Q: What is the target, and where does the binder sit?

A: It is the protein component of ribonuclease P from a Thermotogaceae bacterium. The site spans helix, strand and loop residues, with a hydrophobic patch bordered by arginines and lysines.

Q: The target sequence is: MKKHAFPKTQRLSKDSEFVQVLRRGKSIETPYFVLLYLENPYGNDRIGISVKKKFGNAVKRNRLKRWVREVFRTRGRRGKETGGAHFDMIILPRKKLSSRFEEMTFGEIAKPILECFEKVDRIARARDDAAHPILSE

The starting design, an 85-residue minibinder, is: PKIKNVDALFDFMFNDKLGKRVLRKLARKYAETGSDKGMVGVIKSVLKENGVDVDVDAFSKKEVAEIINVIRFLAKAGYYEDDDD

The two are predicted to dock like this:
């Protein structure tokens, strides 16, 4: 039984879902990424990755997308295991990353990618605490 | 094309080939000023230039704000680069 290899669209692949995150989502900024997030009712997080042609050639853009998906898939999220709020997310690289990306390894980029997801987790936890304040102690 | 409401406008701008070009042009125009000022007029002008039949004045203040917010975000993210080929 391969519950951990969930090959379903944990990607935001539908333009209408992408648009909803853009219209109504909240943003988190880090040095290398902007992440938009919007709570969803689907019981799992979903990720969309937007990488402009200006970032680099197709090989470079696809490498970044693959690395983001890898971090997303392997992040060991408690929301996946314990329940709680789940989000549709869009991650975009900032210009600062594009000038440095070719010289970075996966290990070097995985940390800032994971930082984005951890910030969303912290926000989700704070909201759960507000809804059930006694349980958070 | 005829656009009846804000949801249809967003669907057009993100899914239709002409709509995508309109959105990138709006983001580029926003990037030129860096300001929300006059963006309603710019939105109307770009839509009209491209034969898009929509009554922007019929949208609520909140709906117009949503349109401008998306344009501003995409402008700041550099989304207006030409890669819709």
């Amino acid at each position: 039984m391969k519950k951990h290899a969930f090959p379903k669209t944990q990607r935001l692949s539908k333009d209408s879902e992408f648009v909803q995150v853009l219209r109504r989502g909240k943003s988190i900024e880090t040095p290398y990424f902007v992440l938009l997030y919007l709570e969803n009712p689907y019981g799992n997080d979903r990720i969309g990755i937007s990488v402009k042609k200006k970032f680099g050639n197709a090989v470079k853009r696809n490498r970044l997308k693959r690395w983001v998906r890898e971090v997303f898939r392997t992040r060991g999220r408690r929301g996946k295991e314990t329940g709680g709020a789940h989000f549709d997310m869009i991650i975009l690289p900032r210009k600062k990353l594009s000038s440095r990306f070719e010289e970075m390894t996966f290990g070097e980029i995985a940390k800032p990618i994971l930082e984005c997801f951890e910030k969303v987790d912290r926000i989700a936890r704070a909201r759960d605490d507000a809804a059930h304040p006694i349980l958070s102690e | 094309p005829k656009i009846k409401n804000v949801d249809a406008l967003f669907d057009f701008m993100f899914n239709d080939k002409l709509g995508k070009r309109v959105l990138r042009k709006l983001a580029r125009k926003y990037a030129e000023t860096g300001s929300d000022k006059g963006m309603v007029g710019v939105i109307k002008s770009v839509l009209k230039e491209n034969g898009v039949d929509v009554d922007v004045d019929a949208f609520s203040k909140k709906e117009v704000a949503e349109i401008i917010n998306v344009i501003r975000f995409l402008a700041k993210a550099g989304y207006y680069e030409d890669d819709d080929d």

Where do the answers come from?

A: All the structures and outcomes are computational predictions about the interface, not measurements.

Q: The first candidate changes binder Phe10 to Val and Phe14 to His in helix 1, and Glu66 to Asp in helix 4. Phe10 rests on target Arg23, Phe14 covers target Val19 and Leu22, and Glu66 forms a salt bridge with Arg23. What happens?

A: The modelled interaction gets weaker, so the start remains the working design. No reliable pose emerges. Lost aromatic packing or a shorter acidic reach could be responsible.

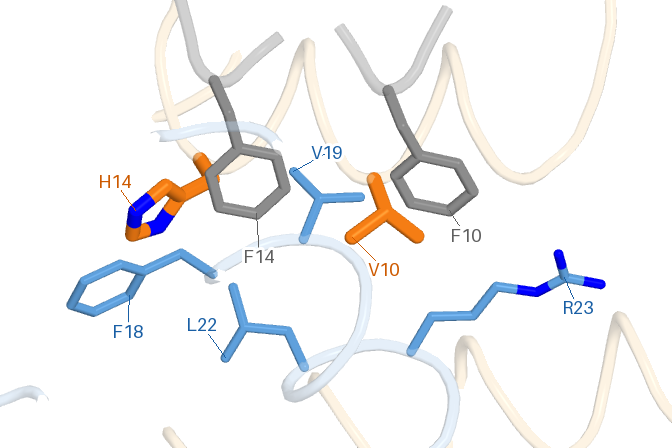
Phe14 to His and Phe10 to Val, with old side chains gray, new ones orange, and target Phe18, Val19, Leu22 and Arg23 blue. Dashes in these pictures mark polar contacts in a single prediction; the text goes by what most predictions agree on, which may be fewer bonds.

Q: What about Lys76 to Leu, in helix 4, where the lysine has no steady partner?

A: This is expected to be a stronger binder and becomes the working design. The pose shifts, and leucine grazes target Glu29, Val34 and Arg94. Removing a positive charge near Arg94 may help.

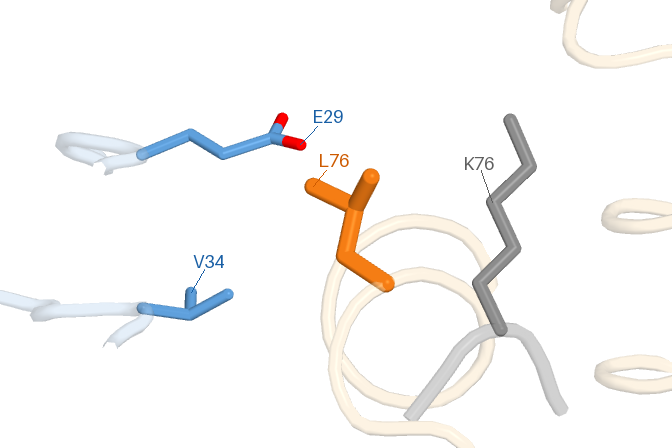
Lys76 to Leu beside target Glu29 and Val34.

Q: Next come Phe10 to Asn, Glu66 to Ile, Ala77 to Gln in helix 4, and Glu81 to Asp in the following loop. On the target, the first two contact Arg23, the third Leu92 and the fourth Lys54.

A: Predicted binding is far weaker, and the candidate is dropped. Its placement is uncertain, though losing two partners of Arg23 or crowding Leu92 might explain the result.

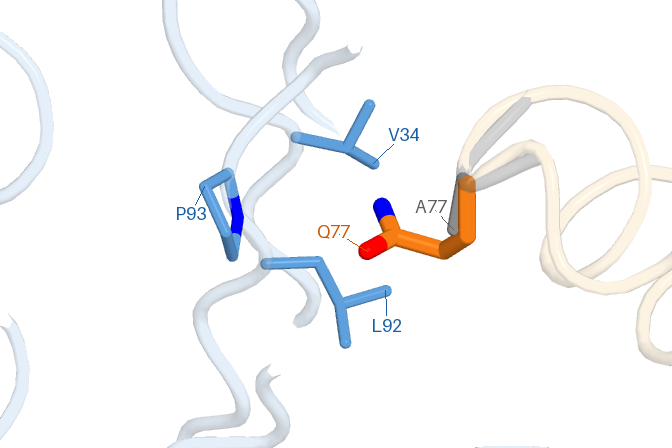
Ala77 to Gln, overlaid on the earlier pose, with target Val34, Leu92 and Pro93.

Q: And Asp7 to Asn in helix 1, Glu66 to Arg, Leu76 to Phe, and Asp82 to Asn in the loop? Asp7 and Glu66 pair with target Arg23, Leu76 has its light contacts, and Asp82 touches target Lys52.

A: The modelled interaction gets much weaker, so the working design stands. There is no dependable pose to inspect. Removing acids facing a basic surface is a plausible cause, but no replacement is isolated.

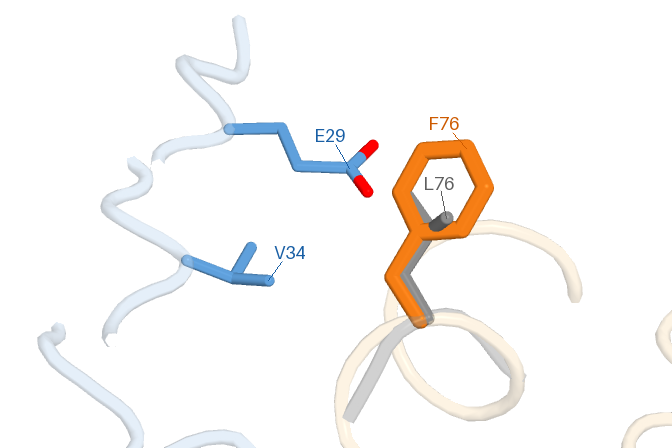
Leu76 to Phe, overlaid on the earlier pose, with target Glu29 and Val34.

Q: Binder Asn69, in helix 4, makes no consistent contact. How does Asn69 to Gln fare?

A: Predicted binding strengthens, and the replacement is kept. Glutamine hydrogen-bonds to the backbone of target Leu22, Arg23 and Gly25, probably thanks to its extra length. Binder Glu66 also gains a salt bridge with target Arg24.

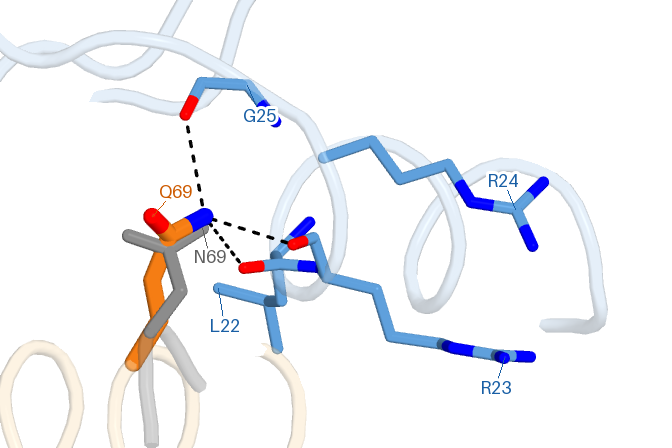
Asn69 to Gln with target Leu22, Arg23, Arg24 and Gly25.

Q: What of Val6 to Phe, in helix 1, where valine just brushes target Arg23?

A: A much weaker binder is expected, so valine stays. The ring finds no steady contact and the pose shifts, breaking the Glu66 bridge to target Arg24 and the Gln69 bond to target Arg23. Its bulk may disturb how the binder sits.

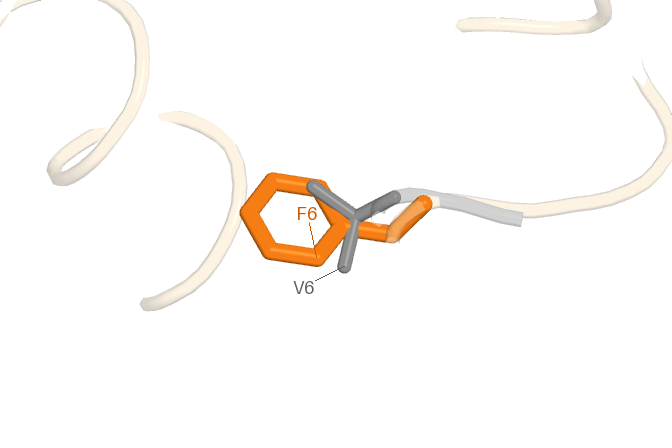
Val6 to Phe, with the old binder overlaid on the new pose and no target residue close enough to draw.

Q: Consider Phe73 to His in helix 4, with Gly78 to Asp and Glu81 to Asp in the loop. Phe73 lies against target Ser27 and Leu36, Gly78's backbone bonds to target Lys52, and Glu81 engages target Lys52, Lys54 and Lys95.

A: The modelled interaction gets stronger, and all three carry forward. In a shifted pose, His73 touches target Leu22 and Leu36 and bonds to the Leu22 backbone, which binder Gln69 releases. Asp78 keeps the Lys52 bond and adds packing and a hydrogen bond at Lys95, while Asp81 only touches Lys54. A ring that also hydrogen-bonds may suit this spot, but the credit cannot be divided.

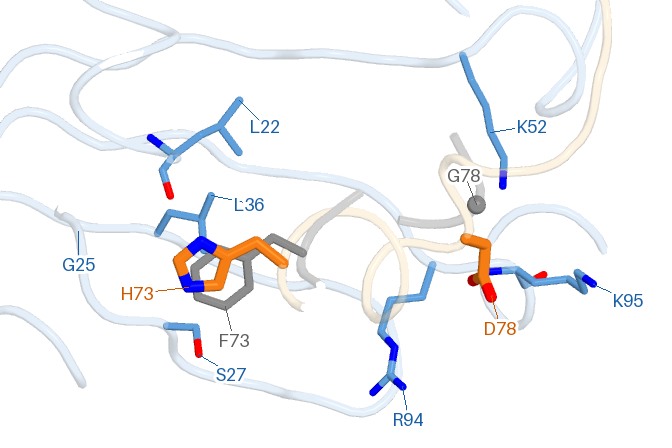
Phe73 to His and Gly78 to Asp with target Leu22, Gly25, Ser27, Leu36, Lys52, Arg94 and Lys95.

Q: Binder Val70, in helix 4, sits against target Leu22 and Arg23. What does Val70 to Ala do?

A: It is expected to give a stronger binder and is kept. Alanine touches only Leu22, but binder Phe10 now reaches target Val19, and His73 bonds to the backbone of target Gly25. A smaller side chain probably lets its neighbours settle closer.

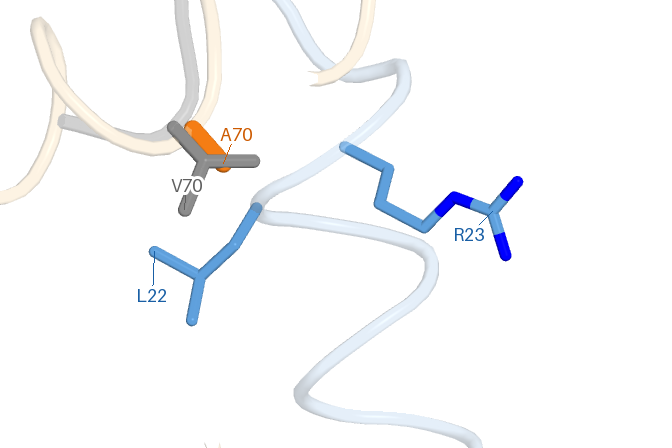
Val70 to Ala beside target Leu22 and Arg23.

Q: How about Asp7 to Lys, Ala27 to Ile, Met39 to Phe and Ile67 to Leu, in helices 1 through 4 respectively? Only Asp7 has a steady target contact, its bridge to Arg23.

A: The modelled interaction strengthens, making this the working design. None of the new residues steadily touches the target. Binder Glu66 and Ala70 gain packing against Arg23, and Asp78 trades target Lys95 for Lys54. The contacts do not clearly explain the gain.

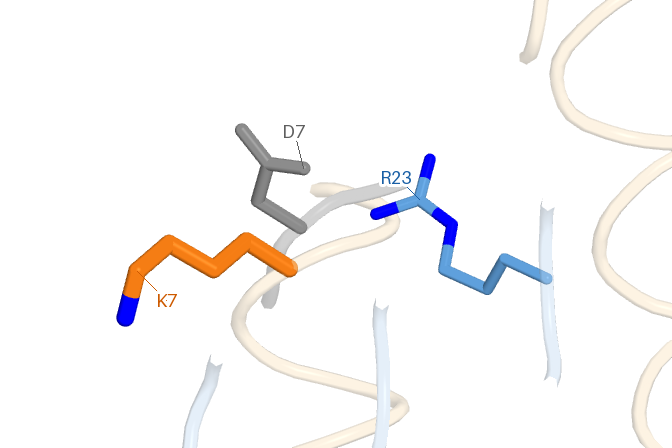
Asp7 to Lys with target Arg23.

Q: In the binder's loop, Tyr79 nestles among target Phe18, Ser50, Lys52 and Leu92, hydrogen-bonding to Ser50. What follows from Tyr79 to Gln?

A: Weaker binding is predicted, so tyrosine stays. Glutamine holds no steady contact, and binder Leu76 loses its backbone bond to target Arg94. The pocket seems to favor a broad ring with a polar tip.

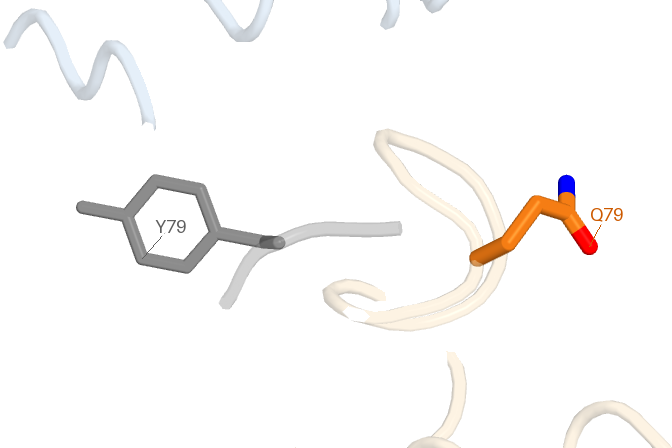
Tyr79 to Gln, with the old binder overlaid on the new pose and no target residue near enough to draw.

Q: Another candidate combines Glu66 to Gln, Gln69 to His and, in the loop, Tyr80 to Asp. Glu66 bridges target Arg23 and Arg24, Gln69 bonds to the target backbone at Arg23 and Gly25, and Tyr80 skims target Lys52 and Lys54.

A: The modelled interaction gets far weaker, and none is kept. The pose shifts: Gln66 bonds to Arg23 without either salt bridge, His69 bonds only to Gly25, and Asp80 touches Lys54. Binder His73 also leaves target Leu22. Erosion of this polar network is a likely cause.

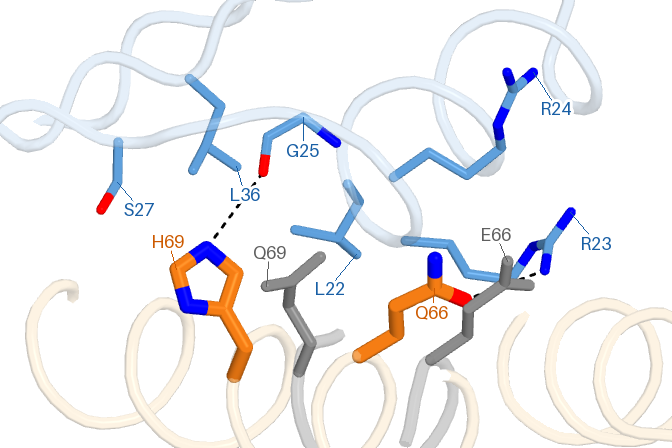
Glu66 to Gln and Gln69 to His with target Leu22, Arg23, Arg24, Gly25, Ser27 and Leu36.

Q: And Phe14 to Arg, Gln69 to Leu and Tyr80 to Val? Phe14 covers target Val19 and Leu22, and the others have the contacts just described.

A: This is expected to be a much weaker binder and is set aside. Arg14 pairs with target Asp15 and touches target Phe18, while Leu69 and Val80 make only glancing contacts. The new salt bridge apparently cannot offset the lost packing and hydrogen bonds.

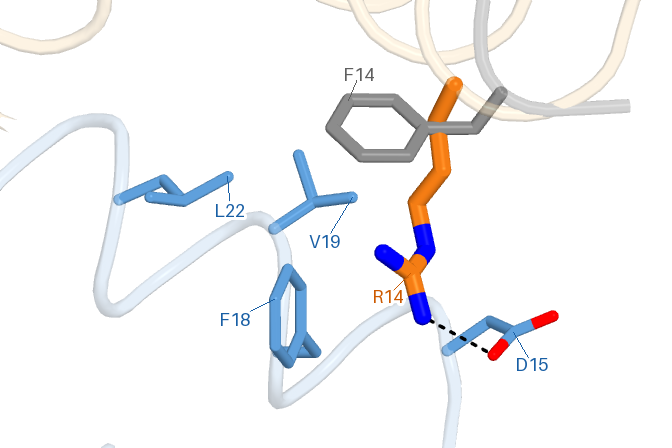
Phe14 to Arg with target Asp15, Phe18, Val19 and Leu22.

Q: What about Ala70 to Arg, where alanine meets target Leu22 and Arg23?

A: Predicted binding weakens sharply, so alanine remains. Arginine bonds to the backbone of target Leu22, Arg23 and Gly25, but in a different pose. As with valine, the result suggests there is little room here.

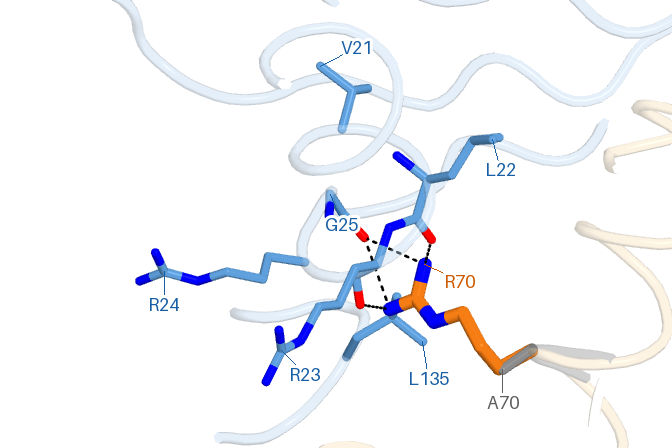
Ala70 to Arg, with the old binder overlaid on the new pose, near target Val21 through Gly25 and Leu135.

Q: In the loop, binder Asp82 lightly touches target Lys54. What does Asp82 to Glu change?

A: The modelled interaction is about the same, and the working design stands. Glutamate has no steady partner, so swapping acids at this edge probably matters little.

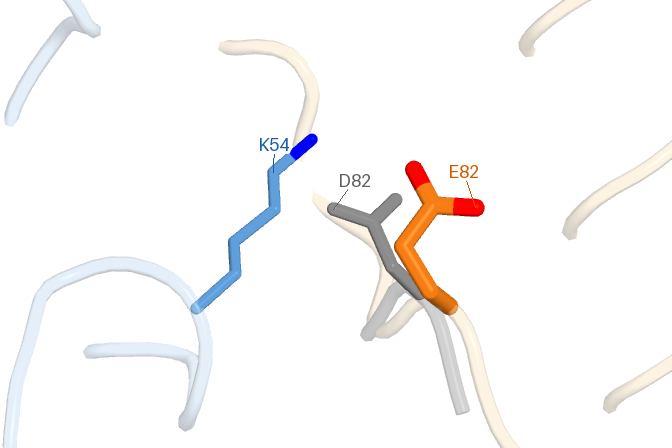
Asp82 to Glu near target Lys54.

Q: Binder Phe10 now lies across target Val19 and Arg23. How does Phe10 to Glu do?

A: A weaker binder is expected, and phenylalanine stays. Glutamate still touches Val19 and forms a salt bridge with Arg23, while the loop contacts rearrange. The ring's packing seems worth more than that charge pair.

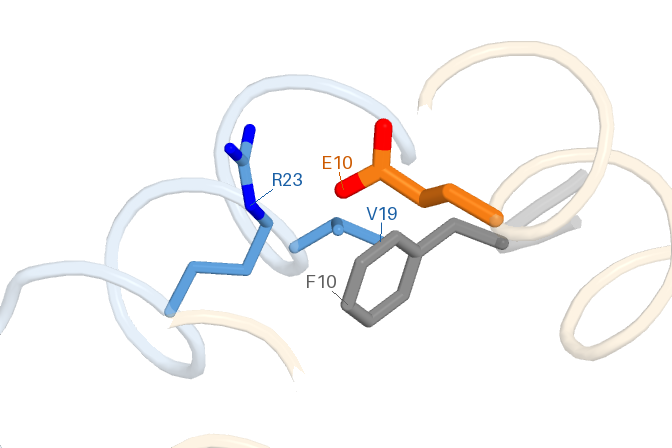
Phe10 to Glu with target Val19 and Arg23.

Q: And Phe14 to Ala, at the position covering target Val19 and Leu22?

A: The modelled interaction becomes far weaker, so the replacement is rejected. Alanine reaches neither residue, and binder Tyr79 loses its packing against target Ser50. This suggests Phe14 is a hydrophobic anchor.

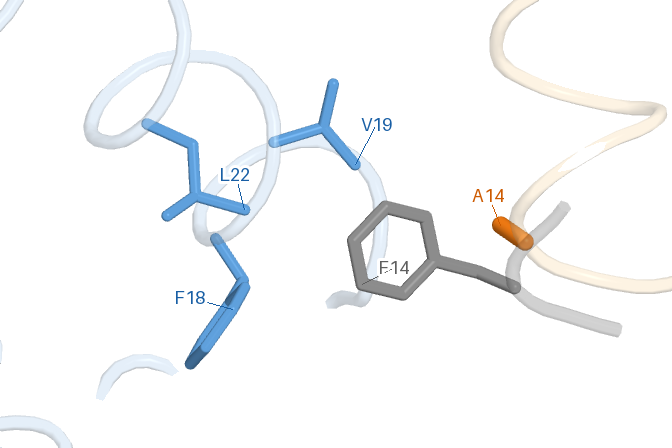
Phe14 to Ala with target Phe18, Val19 and Leu22.

Q: Which design is best overall?

A: The one carrying Asp7 to Lys, Ala27 to Ile, Met39 to Phe, Ile67 to Leu, Asn69 to Gln, Val70 to Ala, Phe73 to His, Lys76 to Leu, Gly78 to Asp and Glu81 to Asp. It is expected to be a far stronger binder than the start, with a confidently predicted interface.

Its sequence is: PKIKNVKALFDFMFNDKLGKRVLRKLIRKYAETGSDKGFVGVIKSVLKENGVDVDVDAFSKKEVAELIQAIRHLALADYYDDDDD

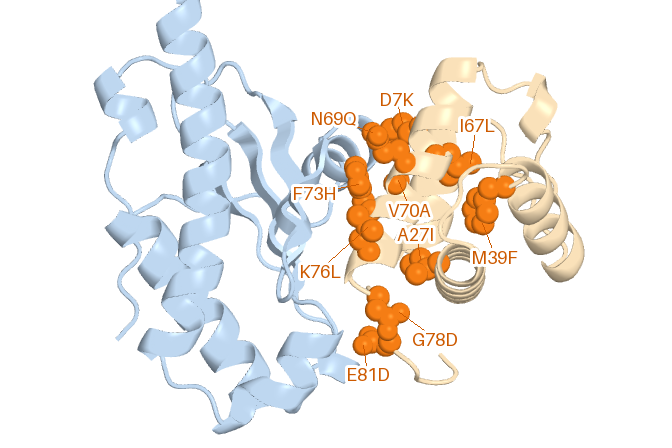
The final complex, with the target pale blue, the binder pale orange, and side chains that differ from the start as orange spheres.

Q: What does this target want from a binder?

A: The predictions favor aromatic rings at binder positions 10 and 14, over target Val19, Leu22 and Arg23, and tyrosine at 79 beside target Phe18 and Ser50. Along helix 4, they favor glutamine at 69 to reach the target backbone, a small residue at 70, and leucine over lysine at 76. Binder Glu66, His73 and the loop acids facing the target's lysines also look useful, though that evidence comes from combined replacements. The predictions disfavor bulk at 6 or 70, and giving up the rings at 10, 14 or 79, even where a salt bridge forms instead.